The target was glutathione transferase from Graphocephala atropunctata.

Target sequence: MWEANEEIKKTKKETYIKETLPFYMEKLDAVVKENGGYLANKKLSWVDFVFASVTEFLSYATDVPDATADYPNLHALREKIFNMPQIKKWIAKRPNTPF

Starting binder sequence: DEEEEEEEDDEQAEMLFKAARFLIKFFFRFEGDSKTFKRFIEFFKKFIKFFDDDSSDSEEKAVIIFIFLIIFDFFIKIIEEKEEE

Here is the predicted structure of the unmutated complex.
Amino acid sequence: MWEANEEIKKTKKETYIKETLPFYMEKLDAVVKENGGYLANKKLSWVDFVFASVTEFLSYATDVPDATADYPNLHALREKIFNMPQIKKWIAKRPNTPF
Amino acid sequence: DEEEEEEEDDEQAEMLFKAARFLIKFFFRFEGDSKTFKRFIEFFKKFIKFFDDDSSDSEEKAVIIFIFLIIFDFFIKIIEEKEEE
């Protein structure tokens, strides 16, 4: 019973990665493309920072380094945020904790 | 003024990044029960209220809700589908 529960969790995680996450990511990628590289109002705003932070969770959930790799507009936005000096500084000093 | 706004934006960026990560960590502590779900909703309302002043518009709020649904569906797909059977 213990191992059966773990196999069910793996299957649900695979369904999330293959179906649910692409549904959202494709729509967000299109939004970024239409907004000139940003999620809202064609300019950098707080929602872009929230998205970038969430991409770390998405990488964990998909077990890949960059969950945005297949979405060129989202990937470019993520890279822009993570390359900001203040964000890089915080990431370098934040606690090393699991999600 | 412009320089002050730019410095404030850099500090806000760090705080926003931390806040979003804290919200994600709160998700991982969910056990899937109704009490924990209500606490999550209360934290989500506070998060939205923090950004729901004059600087937030409907487009930004819609995007944030959409991003939040990504995380919420993760917990639903992993936790709740098992119990429906």

Every structure and effect described here came from computer prediction, and nothing was measured in the lab.

## Mutant 1: F17M/I71V

In the starting binder, Phe17 on helix 1 lay among target Ala52, Ser53, Phe82, Ile87 and Trp90, while Ile71 on helix 3 touched target Val54. The predicted effect was positive, and this mutant became the current lead.

Met17 kept those neighbors and added target Phe49 and Ile81, and Val71 added target Phe57. Flexible methionine may have filled the hydrophobic pocket better than a rigid ring, though either replacement could have helped.

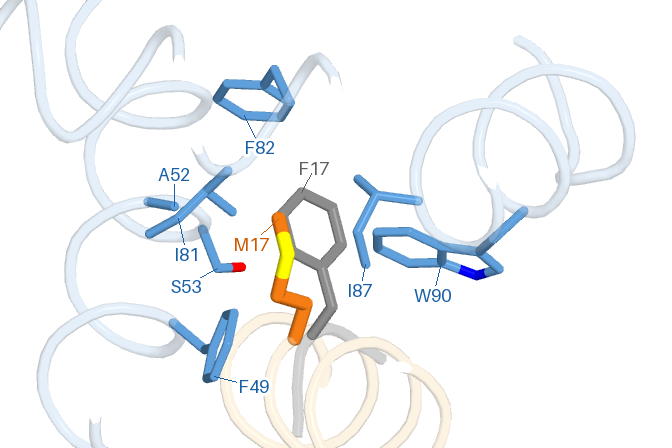
F17M among target Phe49, Ile81, Phe82 and Trp90, with the old side chain gray, the new one orange and target residues blue. Only one of the repeated predictions is pictured each time, with dashes for its possible hydrogen bonds; the text goes by what most predictions agree on, which may be fewer bonds.

## Mutant 2: E14Q/F51Y

Binder Glu14 rested against target Trp90, and Phe51, in a loop, against target Trp46. Predicted affinity was essentially unchanged, so the current lead stayed.

Both contacts survived, and Gln14 hydrogen-bonded to the backbone of target Gln86. These similarly shaped side chains appeared interchangeable with the originals.

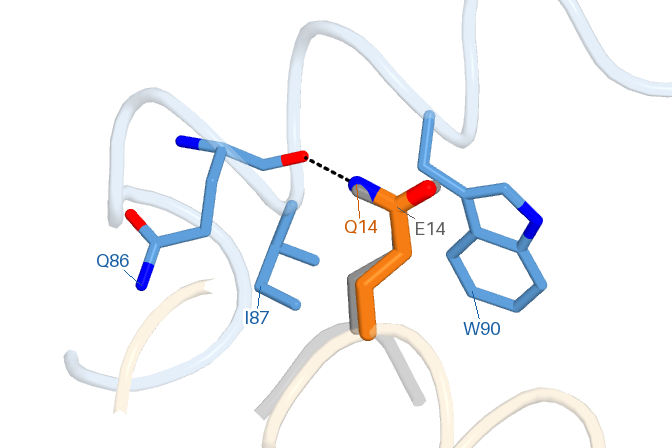
E14Q beside target Gln86, Ile87 and Trp90.

## Mutant 3: R21K/E31H

Binder Arg21 formed a salt bridge with target Glu56, lay against Trp90 and Phe99, and hydrogen-bonded to the Thr97 backbone, despite the nearby positive charge of target Arg94. Binder Glu31, in a loop, had no lasting contact. The predicted effect was negative, and the pair was dropped.

The binder could no longer be placed reliably. Lysine keeps the charge but lacks arginine's flat, multiply hydrogen-bonding tip, which may have mattered here, although His31 could also have contributed.

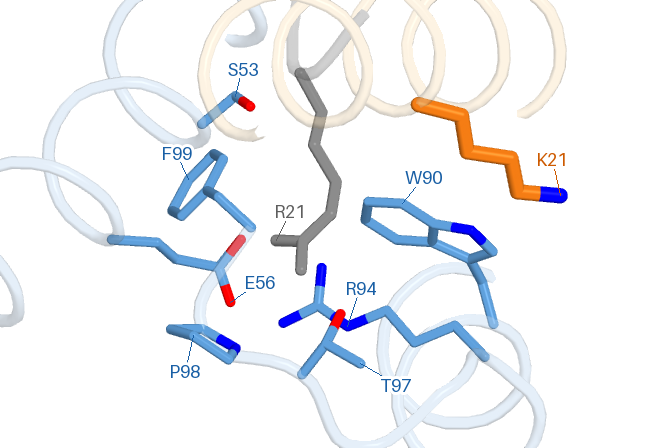
R21K laid onto the earlier design's pose, near target Glu56, Trp90, Thr97 and Phe99.

## Mutant 4: I67L/I70M

On helix 3, binder Ile67 touched target Leu28, Phe51 and Val54. Ile70 touched target Tyr24 and Leu58, with a backbone hydrogen bond to Tyr16. Predicted affinity was higher, and both replacements were carried into the current lead.

Leu67 traded target Val54 for Val50, while Met70 kept the old contacts and added Leu21, Met25 and Leu28. The longer, unbranched chain probably reached further into this hydrophobic patch, but its share of the gain was not isolated.

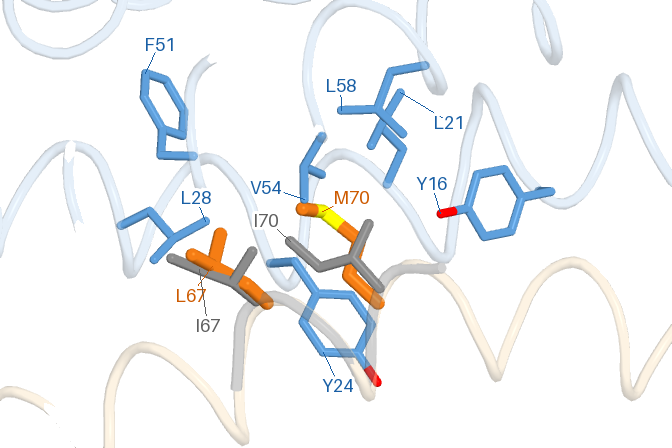
I70M and I67L against target Leu21, Tyr24, Leu28, Phe51 and Leu58.

## Mutant 5: R21Y/F28I

Binder Arg21 paired with target Glu56, and further along helix 1, Phe28 sat against target Phe57, Tyr60 and Phe99. This mutant had lower predicted affinity and was set aside.

Tyr21 touched target Trp90 and Arg94 but gave up the salt bridge and Phe99, and Ile28 did not reach Tyr60. Losing either the charge pair or the aromatic packing could explain the decline.

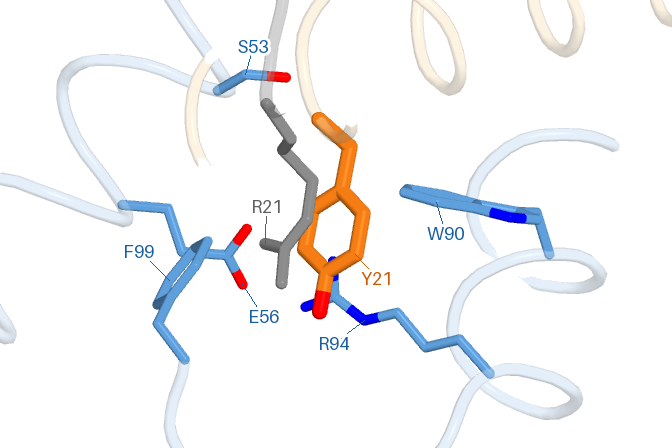
R21Y near target Glu56, Trp90, Arg94 and Phe99.

## Mutant 6: E4D/E59Q

Binder Glu4 only grazed target Lys89, and Glu59 on helix 3 hydrogen-bonded to the backbone of target Asn41. The predicted effect was neutral, leaving the current lead in place.

Asp4 made no stable contact. Gln59 kept the hydrogen bond and touched target Ala40, suggesting that this spot did not require a charge.

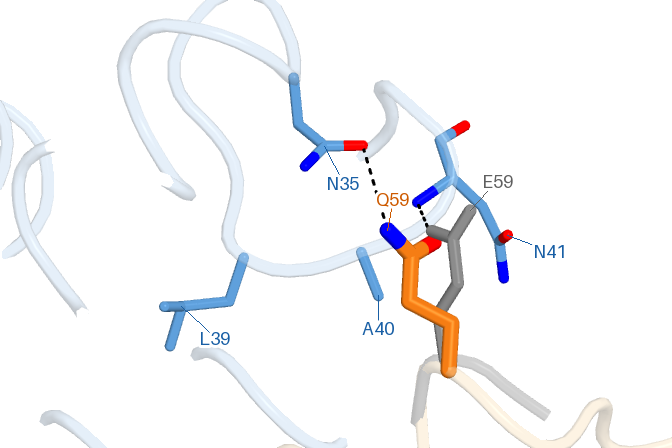
E59Q beside target Leu39, Ala40 and Asn41.

## Mutant 7: A13E/E60M

Binder Ala13 sat against target Phe49. Glu60 hydrogen-bonded to target Asn41 and Trp46 and leaned on Trp46 and Val47. The predicted effect was negative, and neither replacement was kept.

Glu13 found no partner, and Met60 lay along target Ser45, Trp46 and Val47 without the hydrogen bonds. The binder shifted, and its Met17 lost target Phe49 and the bond to Ser53. A charge facing a hydrophobic surface and the missing polar anchor were both plausible causes.

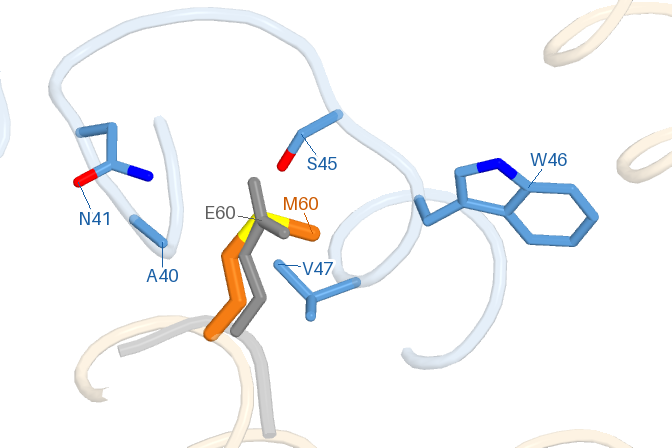
E60M near target Asn41, Ser45, Trp46 and Val47.

## Mutant 8: M70E/F75Y

Binder Met70 nestled among target Leu21, Tyr24, Met25, Leu28 and Leu58, while Phe75 touched target Phe57. Predicted affinity was far lower, and the mutant was discarded.

No dependable binding arrangement emerged. The cost of burying a carboxylate among hydrophobic side chains made Glu70 the likelier cause, although Tyr75 was not tested separately.

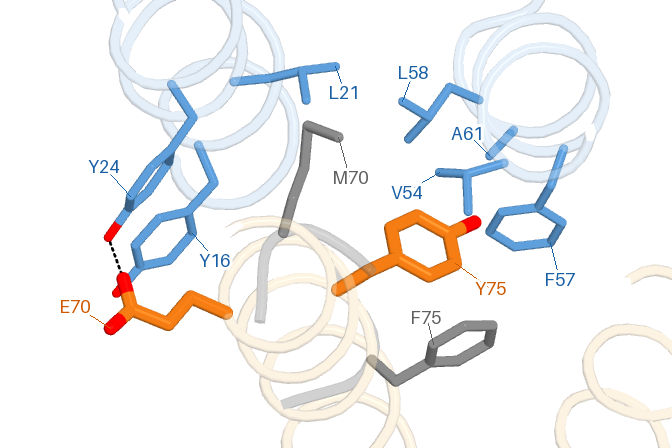
M70E and F75Y with target Leu21, Tyr24, Phe57 and Leu58.

## Mutant 9: K18E/F47L

Binder Lys18 lay against target Trp90, and Phe47 on helix 2 touched target Trp46 and Val50. Lower predicted affinity ruled this pair out.

Glu18 hydrogen-bonded to target Trp90, Leu47 had no stable contact, and binder Ile24 lost target Val54. The new hydrogen bond may not have made up for the reduced packing, but which replacement was responsible remained unclear.

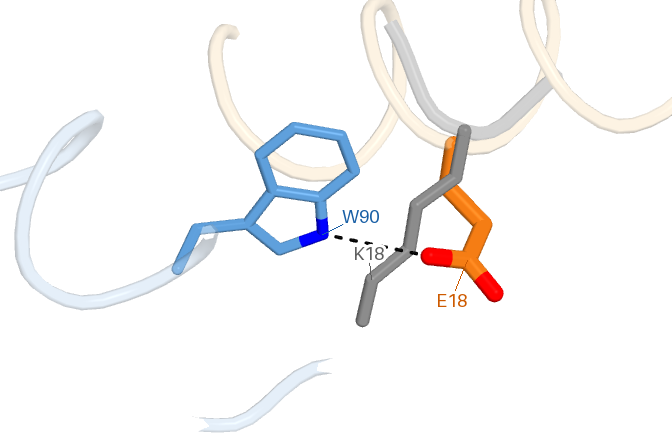
K18E beside target Trp90.

## Mutant 10: E4F/D73Q

Binder Glu4 sat at the fringe near target Lys89. Asp73 on helix 3 touched target Thr20 and Tyr24, hydrogen-bonding to the latter. Predicted affinity stayed about the same, and so the current lead was retained.

Phe4 found no partner, and Gln73 kept both neighbors without the hydrogen bond. Links from binder Lys77 to target Thr20 and from binder Glu81 to target Lys12 also disappeared, so these polar contacts seemed to count for little.

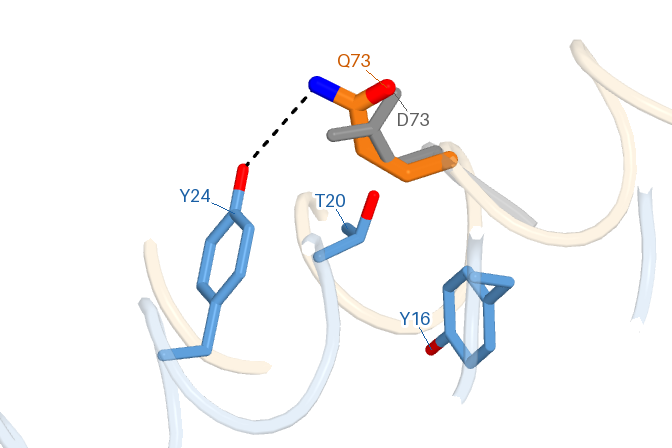
D73Q near target Tyr16, Thr20 and Tyr24.

## Mutant 11: D10Q/E14D

Early in helix 1, binder Asp10 touched target Gln86 and Glu14 touched target Trp90. The predicted effect was negative, and the replacements went no further.

Gln10 only brushed target Gln86, and Asp14 lost contact. The binder moved, costing its Met17 the contacts with target Phe49, Ser53 and Phe82. Since glutamine had been tolerated at position 14, length may have mattered more than charge there, though Gln10 could share the blame.

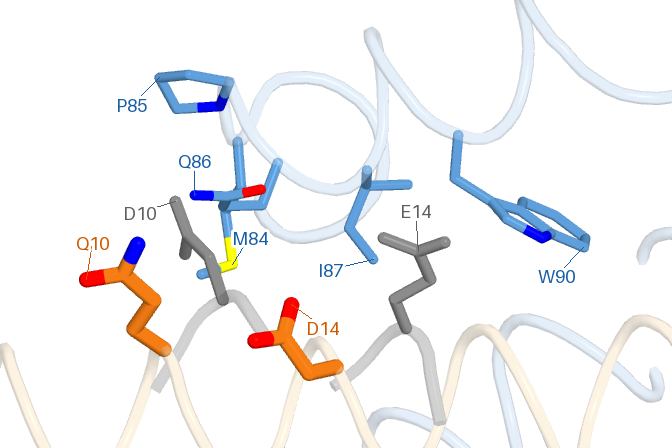
E14D and D10Q near target Gln86, Ile87 and Trp90.

## Mutant 12: L67V/F68L

Binder Leu67 touched target Leu28, Val50 and Phe51, and its neighbor Phe68 also touched target Val50. Predicted affinity came out lower, and the current lead stood.

Val67 exchanged target Val50 for Val54, and Leu68 made no lasting contact. Shrinking both side chains probably left the hydrophobic surface around Val50 less well covered.

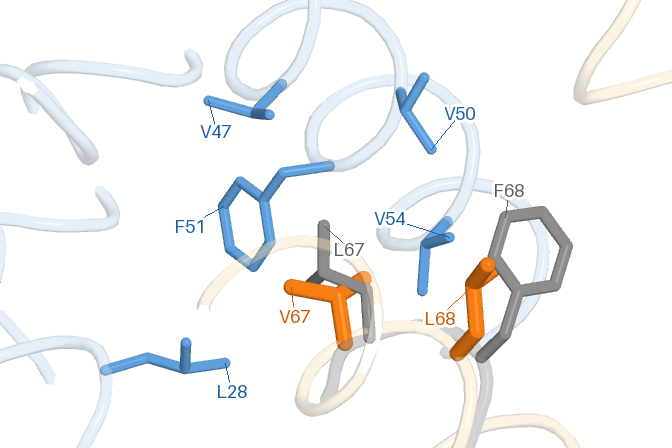
L67V and F68L facing target Leu28, Val50, Phe51 and Val54.

## Mutant 13: D10H/F75Q

Binder Asp10 rested on target Gln86, and Phe75 on target Phe57. Together the replacements had a negative predicted effect and were not adopted.

His10 added target Met84, while Gln75 had no stable partner. Binder Phe28 also lost target Phe99, and binder Phe47 lost target Trp46. These scattered changes did not point to a single cause.

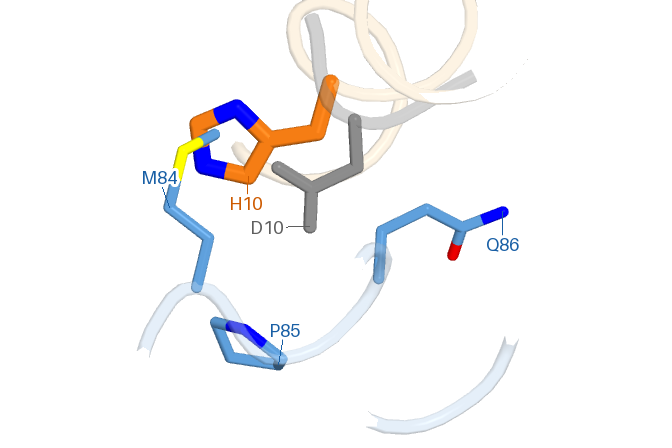
D10H beside target Met84, Pro85 and Gln86.

## Mutant 14: F75L/E85D

Binder Phe75 touched target Phe57, whereas the terminal Glu85 had no consistent contact. Predicted affinity was lower, so the current lead was kept.

Leu75 still touched target Phe57, and Asp85 remained free. Binder Phe28 again lost target Phe99, which may have contributed, but the contacts at the replaced positions did not explain the result.

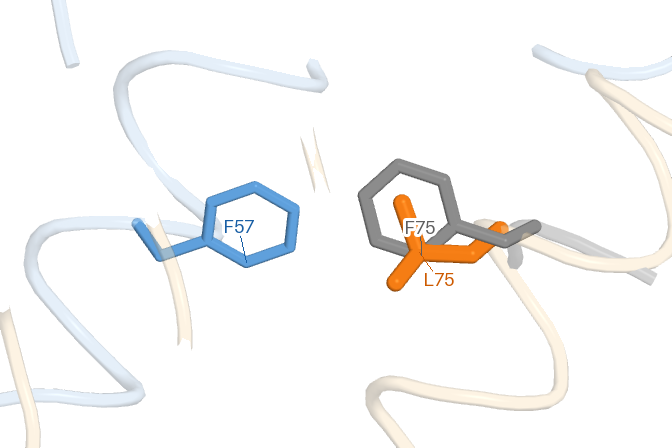
F75L next to target Phe57.

## Mutant 15: A20K/F28Y

Binder Ala20 fitted against target Val50, and Phe28 against target Phe57, Tyr60 and Phe99. The predicted effect was negative, and the mutant was dropped.

Lys20 formed a salt bridge with target Glu56 but came close to the like-charged Arg94, and Tyr28 merely skimmed target Pro98. The binder shifted, with its Ala13, Glu14 and Leu16 losing their earlier partners. A long, charged chain in alanine's space may have displaced helix 1, as might the added hydroxyl at position 28.

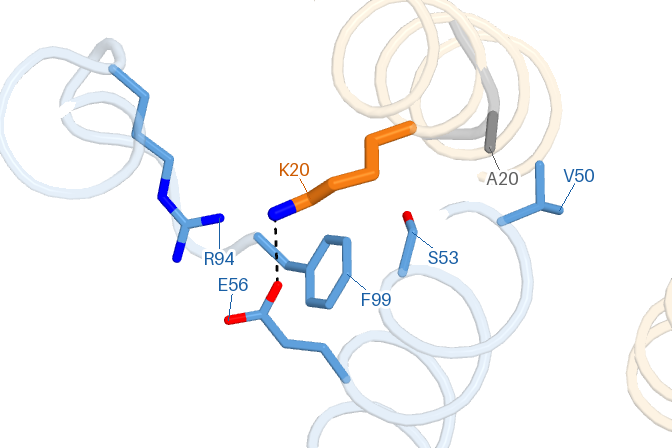
A20K near target Val50, Ser53, Glu56 and Arg94.

## Mutant 16: L69D/F75V

On helix 3, binder Leu69 touched target Tyr24 and Phe75 touched target Phe57. Predicted affinity was much higher, and this mutant took over as the current lead.

Asp69 stayed against target Tyr24, and Val75 had no stable contact. Binder Asp10 and Ala13 both gained target Met84, and Ala13 also gained Ile87, while binder Phe47 and Phe51 left the interface. The binder may have settled in a way that favored helix 1, but the local contacts did not explain so large a gain, and neither replacement was tested alone.

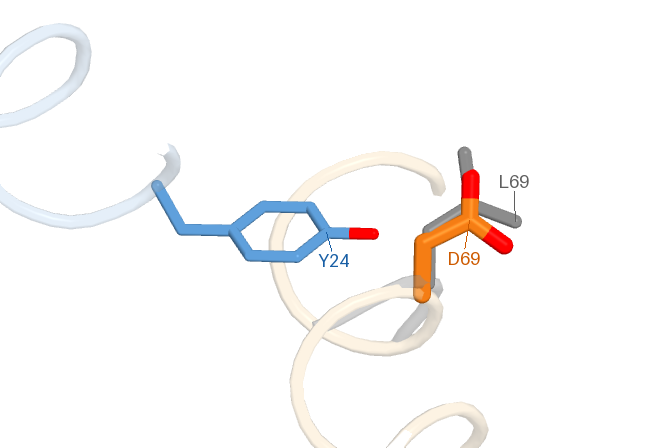
L69D beside target Tyr24.

## Mutant 17: R21W/D69E

Binder Arg21 linked target Glu56, Trp90, Thr97 and Phe99, and Asp69 lay against target Tyr24. The predicted effect was negative, and the current lead was unchanged.

Trp21 touched target Trp90, Arg94, Pro95 and Phe99 but lacked the salt bridge and the backbone hydrogen bond. Glu69 still touched target Tyr24, yet the helix 1 contacts gained in mutant 16 vanished. As with lysine and tyrosine, losing arginine's mix of polar bonds and packing was a likely cause, though Glu69 may have contributed.

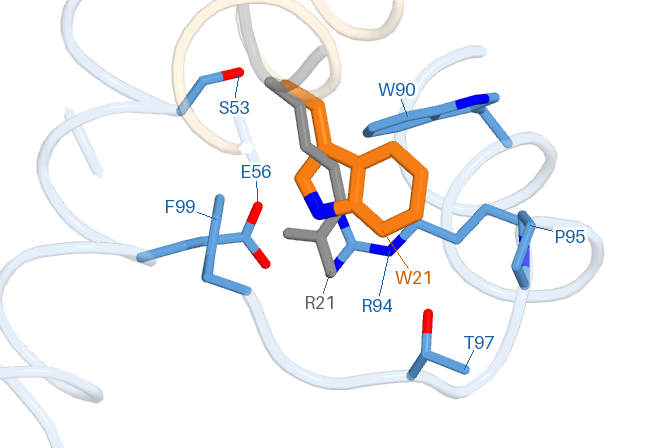
R21W among target Glu56, Trp90, Arg94, Pro95 and Phe99.

## Final design and target preferences

Mutant 16 was the best design overall, carrying F17M/I67L/L69D/I70M/I71V/F75V. Its predicted affinity was far higher than that of the starting binder, and its interface was modelled with confidence.

Final binder sequence: DEEEEEEEDDEQAEMLMKAARFLIKFFFRFEGDSKTFKRFIEFFKKFIKFFDDDSSDSEEKAVIIFLFDMVFDFVIKIIEEKEEE

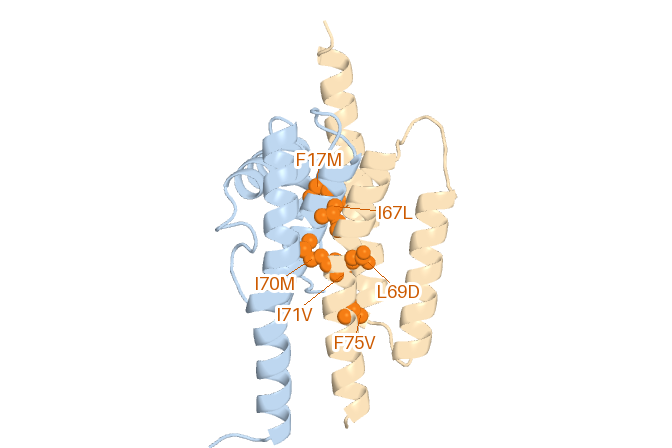
The final complex, with the target pale blue, the binder pale orange and side chains that differ from the start as orange spheres.

The predictions favored an interface carried by binder helices 1 and 3, although replacements always came in pairs, so each positional preference was an inference. Flexible hydrophobic side chains suited two pockets: Met17 by target Phe49, Ile81, Phe82 and Trp90, and Met70 by target Leu21, Tyr24, Met25 and Leu28. Binder Leu67, Phe68 and Val71 covered the surface between them, and Phe28 met target Phe57, Tyr60 and Phe99. Small alanines suited binder positions 13 and 20.

The favored polar anchors were binder Arg21, paired with target Glu56, and binder Glu60, bonded to target Asn41 and Trp46. Binder position 14 accepted glutamate or glutamine, and positions 4, 59 and 73 tolerated the changes tried. Asp69 with Val75 was strongly favored as a pair, although other replacements at 75 appeared only in poorer mutants.

The predictions argued against charges at binder positions 13, 20 and especially 70, against shortening 14 or shrinking 67 and 68 together, and against giving up Arg21, Phe28 or Glu60.